# Nanobody replacements against a Bacteroidota plasmid stabilization protein

The target is a plasmid stabilization protein from Bacteroidota.

Target sequence: MKIKPFSTELSDEAEADFDKSYEFYYQDSPKVADTLFIRINLSFENIKQNPKSFPVAHKDVRKYVVKKFPFVIYYRIVDAVIQVAAIFHTSRNSEIWDERI

Starting nanobody, numbered sequentially: QVQLQESGGGLVQPGGSLRLSCAASGRTSGIIVTSWFRQAPGKEREFVATAWVSRDRTFYADSVQGRFTVSRDNAKNTVYLQMNSLKPEDTAVYYCAILIRIRPYIAEIYWGQGTQVTVSS

In silico complex, binder last:
Amino acid sequence: MKIKPFSTELSDEAEADFDKSYEFYYQDSPKVADTLFIRINLSFENIKQNPKSFPVAHKDVRKYVVKKFPFVIYYRIVDAVIQVAAIFHTSRNSEIWDERI
Amino acid sequence: QVQLQESGGGLVQPGGSLRLSCAASGRTSGIIVTSWFRQAPGKEREFVATAWVSRDRTFYADSVQGRFTVSRDNAKNTVYLQMNSLKPEDTAVYYCAILIRIRPYIAEIYWGQGTQVTVSS
């Protein structure tokens, strides 16, 4: 890879989302928690490769559906930074994240 | 900068064994996970095995459980994939991936170039 990629930043709320989900799964299945960690980070890489290729969900926020795992990443693009606003299980009401934008 | 050097691929008969190596060099502080993935022609890259550096924990895809073993040498920043009882469906390009933590839940991912494993004739 010769092109300088975007960087990823998580808001405090998105870090909390990730931490809570990781701890929740870890109590019952470390394998699932580890899968979450890996899948989310693979998703960050996929977003950085093609940041504008995923659908806009609200204003300037885009939605990435995590492959083979029931999570969604909400992010925006600011200059060369992917700013992650939320990491939600697909069962959550995505409209509550409007307070974070 | 992190450089990954994969080795150990090749041609082997069904039932045979191969040992893959992935050595990381350069700026290797912060490695938290080394994983193996594979990609057969026309298919998506799929997970094979993972070794956590700080948690002495490994896990495997169902399709390789009991046949493949991952191990690591933290002093050399090297991970190994021992592949036993190989089947034609294990034929793929095998990639190692290293996750280096840059924040508690953000990692940078570095991929190797891949090494071909062919189980046939």

All structures and binding outcomes here are predicted, not measured.

## Trial 1: I32→L and Y105→K

Compared with the parent sequence, the binder carrying I32→L and Y105→K shows a predicted loss of affinity. In the parent, I32 in CDR1 rests against target F37. Y105 in CDR3 lies against target F18, D19 and F37, hydrogen bonds to D19, and bonds to N41 through its backbone. The variant has no reliable pose. Losing the aromatic ring is a plausible cause, but I32→L may contribute.

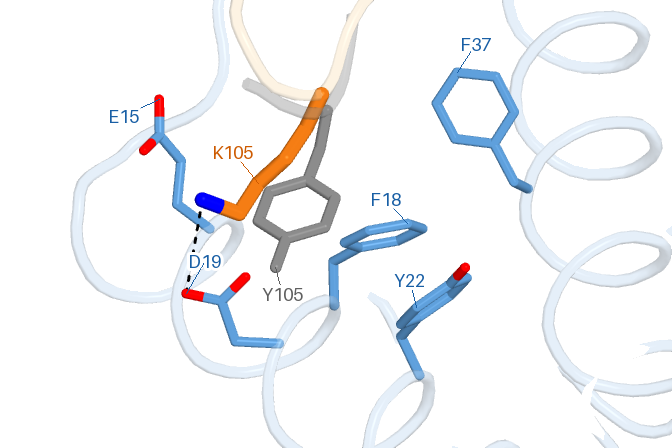
Y105→K near target F18, D19 and F37, with the old side chain gray, the new one orange and target residues blue. Throughout, dashed lines are the polar contacts of just the one model drawn; some don't hold up in repeat predictions, and the text doesn't count them.

## Trial 2: Y105→D

The interface with Y105→D is likely worse than the parent's, and again no dependable pose emerges. This time position 105 changes alone. Aspartate is probably too short to cover target F18 and F37, and it would bring a negative charge close to target D19.

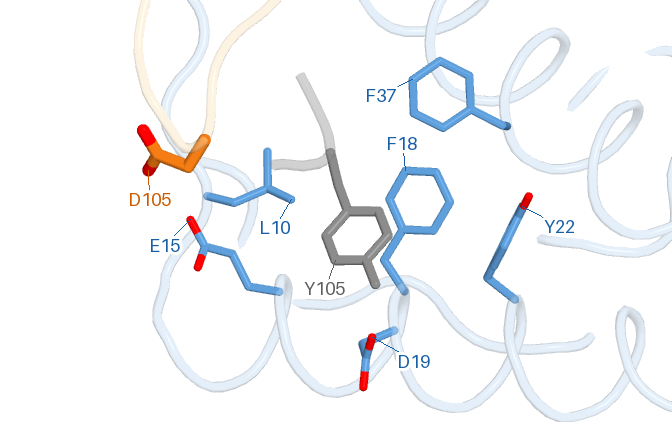
Y105→D overlaid on the parent's pose, near target F18, D19 and F37.

## Trial 3: L99→V and Y105→K

The variant with L99→V and Y105→K is probably a weaker binder than the parent. L99 in CDR3 only grazes target F37 and N41, and valine is shorter still. The placement is too uncertain to read new contacts. Every variant so far removes the ring at 105, which suggests that a charged side chain of either sign is a poor substitute.

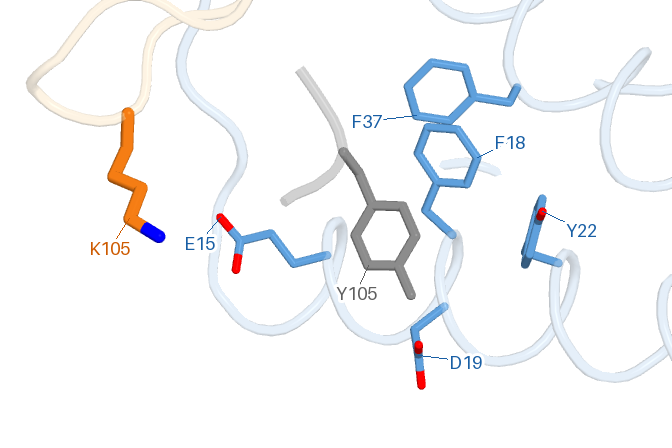
Y105→K overlaid on the parent's pose, with target F18, D19 and F37.

## Trial 4: S35→R

S35→R is predicted to bind more weakly than the parent. The small CDR1 serine just brushes target I38, and with arginine the complex has no well-defined pose. A long, charged side chain may be hard to fit beside that hydrophobic residue.

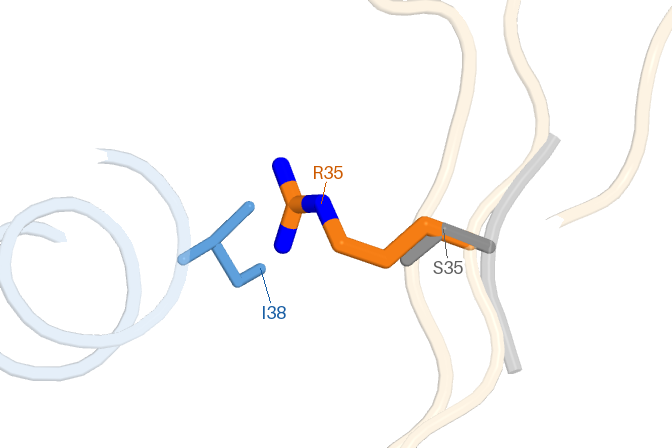
S35→R overlaid on the parent's pose, beside target I38.

## Trial 5: P104→E

Modelled binding after P104→E moves neither up nor down. Proline and glutamate at this CDR3 position both make only glancing contact with target F37, which may explain the tolerance. Binder V33, A107 and I109 pick up contacts with target I38, F37 and E45, respectively, without evident benefit. The parent stays.

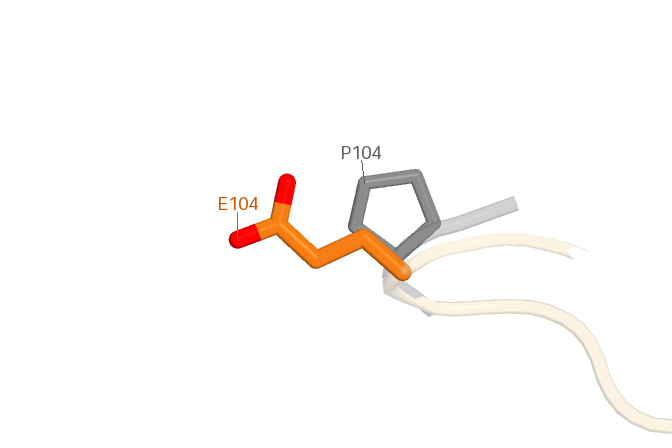
P104→E, with no target residue close enough to draw.

## Trial 6: R103→T

The binder carrying R103→T shows a predicted gain in affinity over the parent. The CDR3 arginine only skims target E9, L10 and E15, and threonine makes no consistent contact. Elsewhere, binder V33 meets target I38, Y105 reaches L10 and I109 meets E45, while binder F59 leaves D34.

Arginine near two glutamates looks attractive, but it forms no salt bridge here. Shortening it may let the loop settle better. R103→T joins the parent sequence.

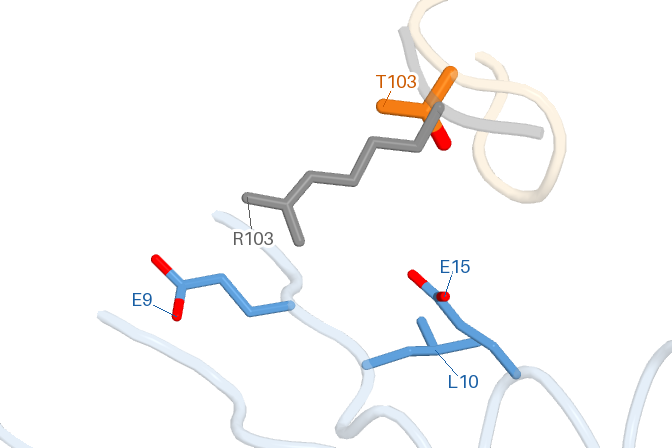
R103→T near target E9, L10 and E15.

## Trial 7: F59→L and Y105→W

With F59→L and Y105→W, the predicted interface is about as good as the parent's. In CDR2, F59 touches target K31 and T35, whereas leucine keeps only K31. W105 preserves the tyrosine's contacts with target L10, E15, F18, D19 and N41, and adds a hydrogen bond to the E15 backbone.

Binder I106 gains target F44, but V33 and L99 lose target I38. Gains and losses may cancel, and neither replacement is kept.

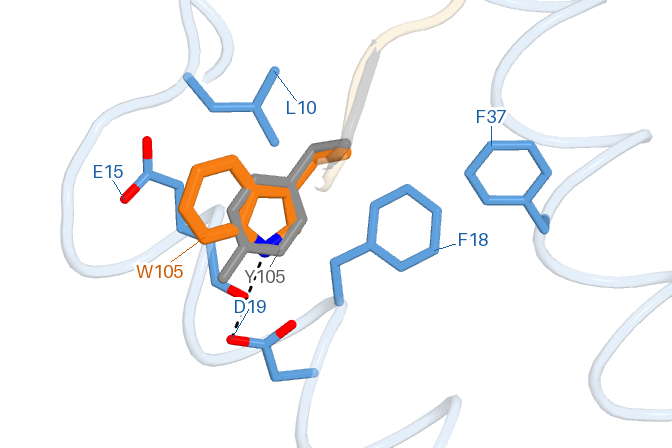
Y105→W among target L10, E15, F18 and D19.

## Trial 8: A107→H

The A107→H variant is probably a much weaker binder than the parent. A107 in CDR3 hydrogen bonds to target N41 through its backbone, and the histidine variant cannot be placed reliably. A backbone bond needs close approach, so a bulky ring here may hold the loop away from the target helix.

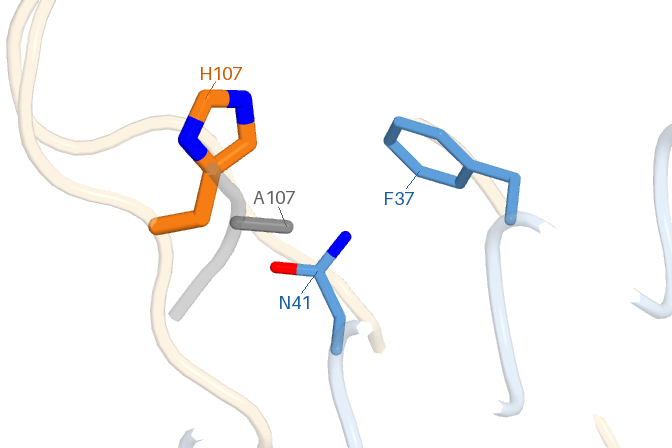
A107→H overlaid on the parent's pose, near target F37 and N41.

## Trial 9: L99→F and Y105→W

With L99→F and Y105→W, the design is predicted to bind far more strongly than the parent. L99 contacts target I38, while phenylalanine spreads across I38, N41 and L42. W105 retains the packing on target L10, E15, F18 and D19 and the backbone bond to N41, though the hydrogen bond to D19 disappears. Binder I106 gains target F44.

The larger rings probably fill the interface more completely. Neither is tested alone, so the credit belongs to the pair, and both enter the parent sequence.

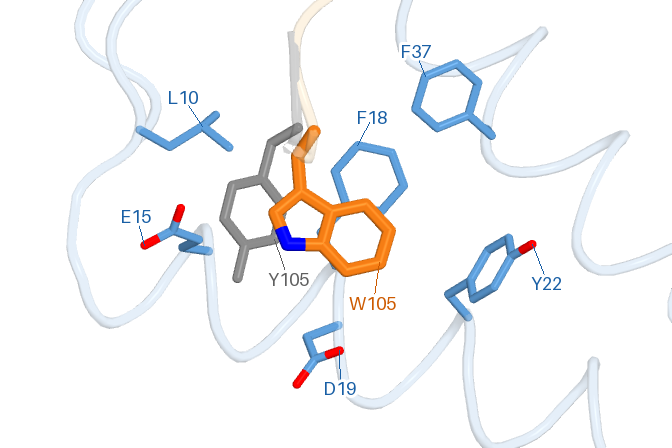
Y105→W with target L10, E15, F18, D19, Y22 and F37.

## Trial 10: I106→L

Modelled binding after I106→L moves upward from the parent. Both isomers sit against target T8, L10 and F44, so the differences lie elsewhere. Binder R57, T103 and W105 gain hydrogen bonds to target Y22, E15 and D19, respectively. Meanwhile, binder V33 loses target I38, F99 loses L42 and A107 loses F37.

Leucine branches farther from the backbone, which may let CDR3 adjust to make its new bonds. I106→L is carried forward.

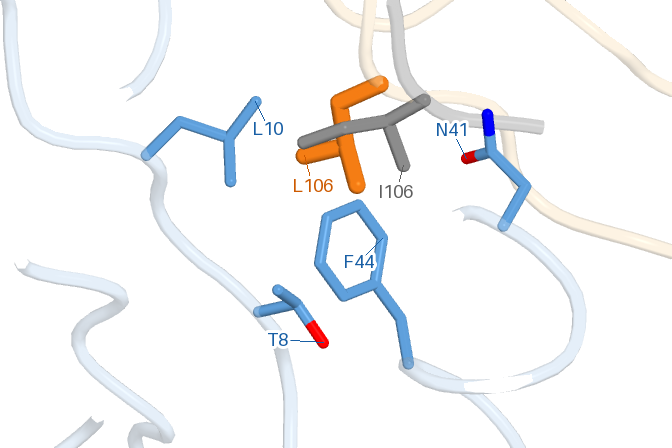
I106→L beside target T8, L10, N41 and F44.

## Trial 11: S29→I

The binder carrying S29→I shows essentially no change in predicted affinity. Neither residue at this CDR1 position holds a lasting contact with the target, so the added hydrophobic surface apparently has nothing to cover. The parent keeps serine.

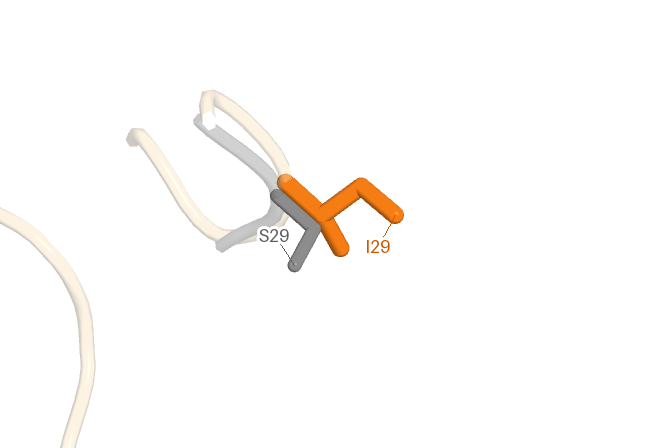
S29→I, with no target residue near enough to show.

## Trial 12: V33→A and E108→N

The interface with V33→A and E108→N is likely on a par with the parent's. Alanine gives up the CDR1 contact with target F37, and asparagine reduces the CDR3 salt bridge with target K48 to a faint touch. Framework W111 also loses target E45.

In possible compensation, binder R55 forms a salt bridge with target D34, F99 meets F37 and I109 meets E45. The lost contacts look dispensable, but the pair is not adopted.

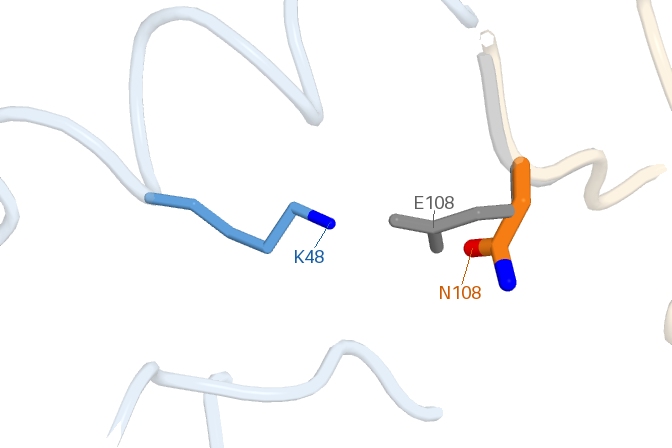
E108→N beside target K48.

## Trial 13: S35→R

Against the current parent, the S35→R variant is probably a far weaker binder. Arginine now has a readable pose and presses on target I38, which serine only brushes. Binder F99 shifts from target I38 to L42. Binder W52 gains I38 but loses its hydrogen bond to target D34, and R57 loses its bond to target Y22.

A new salt bridge from binder R55 to target D34 does not make up for this. The arginine seems to make its contact by displacing its neighbors.

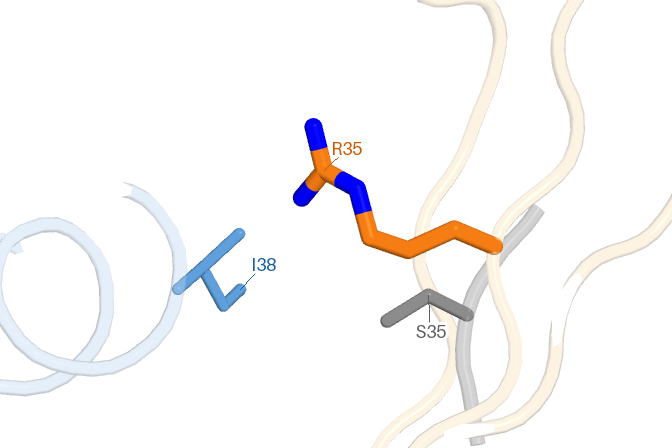
S35→R next to target I38.

## Trial 14: T103→S and L106→P

With T103→S and L106→P, the design is expected to bind much more weakly than the parent. T103 hydrogen bonds to target E15 and L106 covers target T8, L10 and F44, but the variant has no trustworthy pose. Serine retains a hydroxyl, whereas proline constrains the backbone between binder W105 and A107, both bonded to target N41. Proline is thus the likelier cause, though it is not isolated.

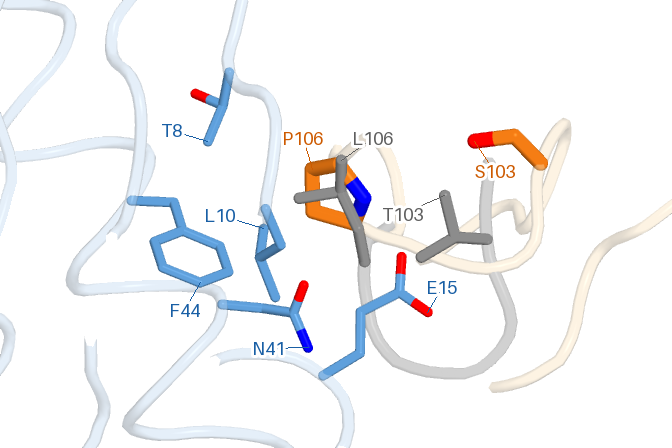
T103→S and L106→P overlaid on the parent's pose, near target T8, L10, E15, N41 and F44.

## Trial 15: W105→V

Modelled binding after W105→V moves downward. Tryptophan spans target E15, F18, D19, Y22 and F37 and hydrogen bonds to D19. Valine touches only L10 and F18, although the backbone bond to N41 survives. The bonds from binder R57 to target Y22 and from T103 to E15 also go. Hydrophobicity alone seems insufficient here without the reach of a large ring.

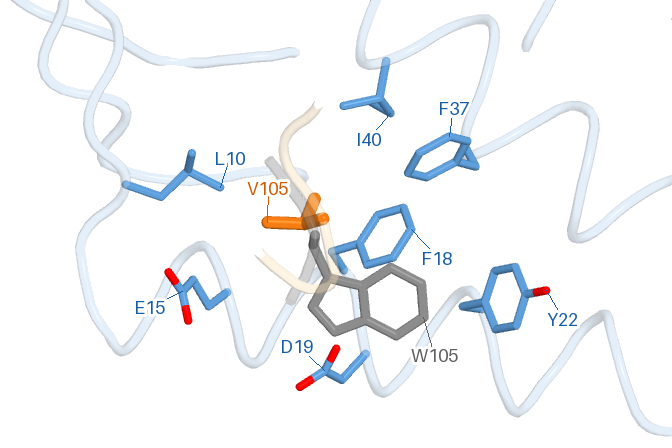
W105→V among target L10, E15, F18, D19, Y22 and F37.

## Trial 16: P104→H and L106→E

The binder carrying P104→H and L106→E shows a predicted loss of affinity relative to the parent. Position 104 stays peripheral, trading a slight touch on target E15 for slight touches on D19 and F37. E106 hydrogen bonds to target T8 but puts a charge against hydrophobic L10 and F44.

Binder I109 gains target E45, while T103 and W105 lose E15 and R57 loses its bond to Y22. Partly burying the glutamate may be costly, though histidine could share the blame.

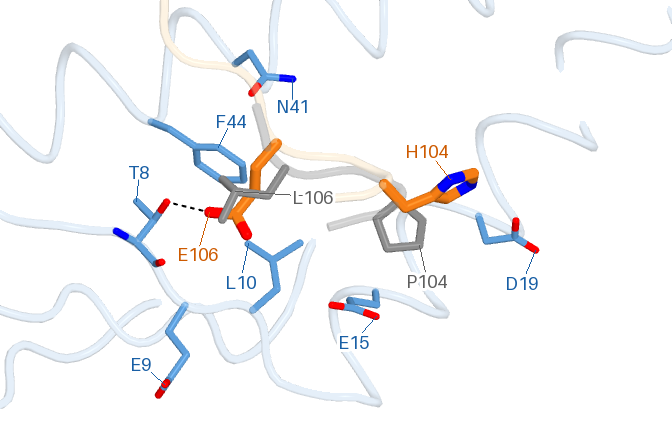
P104→H and L106→E near target T8, L10, E15, D19 and F44.

## Trial 17: I32→F and P104→K

The interface with I32→F and P104→K is likely equal to the parent's. F32 contacts target F37 as isoleucine does, and K104 replaces proline's light touch on target E15 with a salt bridge to D19. Binder F99 gains target F37, while W105 loses E15. Salt bridges at an interface edge often add little because water competes for both charges, which may apply here. The parent is unchanged.

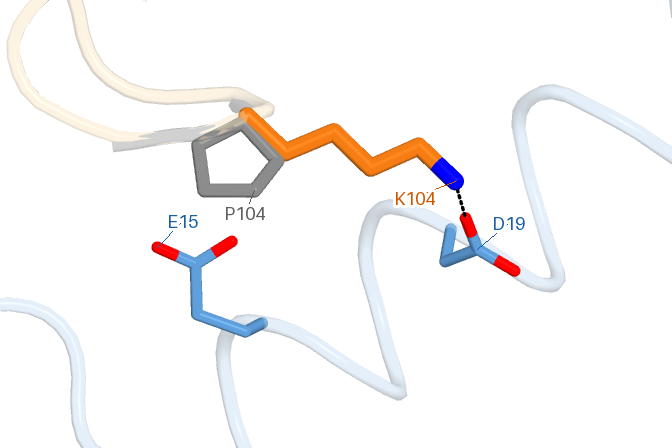
P104→K near target E15 and D19.

## Trial 18: S35→H

The S35→H variant is probably a far weaker binder than the parent. Histidine makes fuller contact with target I38 than serine does, but binder R57 loses its bond to target Y22, and T103 and W105 lose E15. Since both histidine and arginine do poorly here, bulk is a more likely explanation than charge alone.

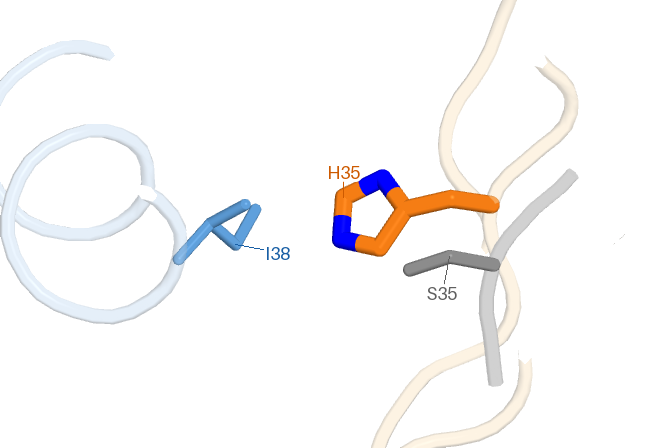
S35→H beside target I38.

## The resulting design

The best design is the one from trial 10, carrying L99→F, R103→T, Y105→W and I106→L. It is predicted to bind far better than the starting nanobody, with a confidently modelled interface.

Final sequence: QVQLQESGGGLVQPGGSLRLSCAASGRTSGIIVTSWFRQAPGKEREFVATAWVSRDRTFYADSVQGRFTVSRDNAKNTVYLQMNSLKPEDTAVYYCAIFIRITPWLAEIYWGQGTQVTVSS

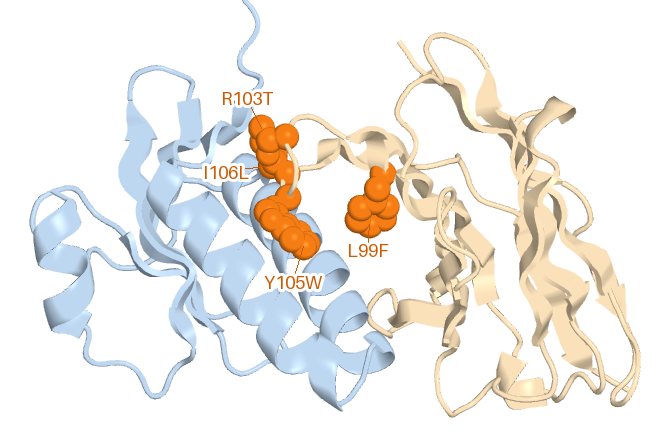
The whole final complex, with the target pale blue, the binder pale orange and side chains that differ from the start as orange spheres.

## What this target wants from a binder

The predictions favor an interface centered on CDR3. Binder position 105 needs a large aromatic side chain to cover target E15, F18, D19, Y22 and F37. Tryptophan there does best when paired with F99, which lies over target I38 and N41. Leucine at 106 suits the patch of target T8, L10 and F44, and threonine is preferred to arginine at 103. The backbones of 105 and 107 hold target N41, with a small alanine favored at 107.

Around this center, the modelled CDR2 engages target D34 through W52 and R57, and K31 through F59. Binder I32 contacts target F37, while the binder's own F37, I109 and W111 cover target L42. Binder positions 29, 33, 104 and 108 tolerate some change, without predicted gain.

The predictions argue against bulk at binder positions 35 and 107, and against small or charged residues at 105. Proline and glutamate at 106 also look unfavorable, although each is tested only alongside another replacement.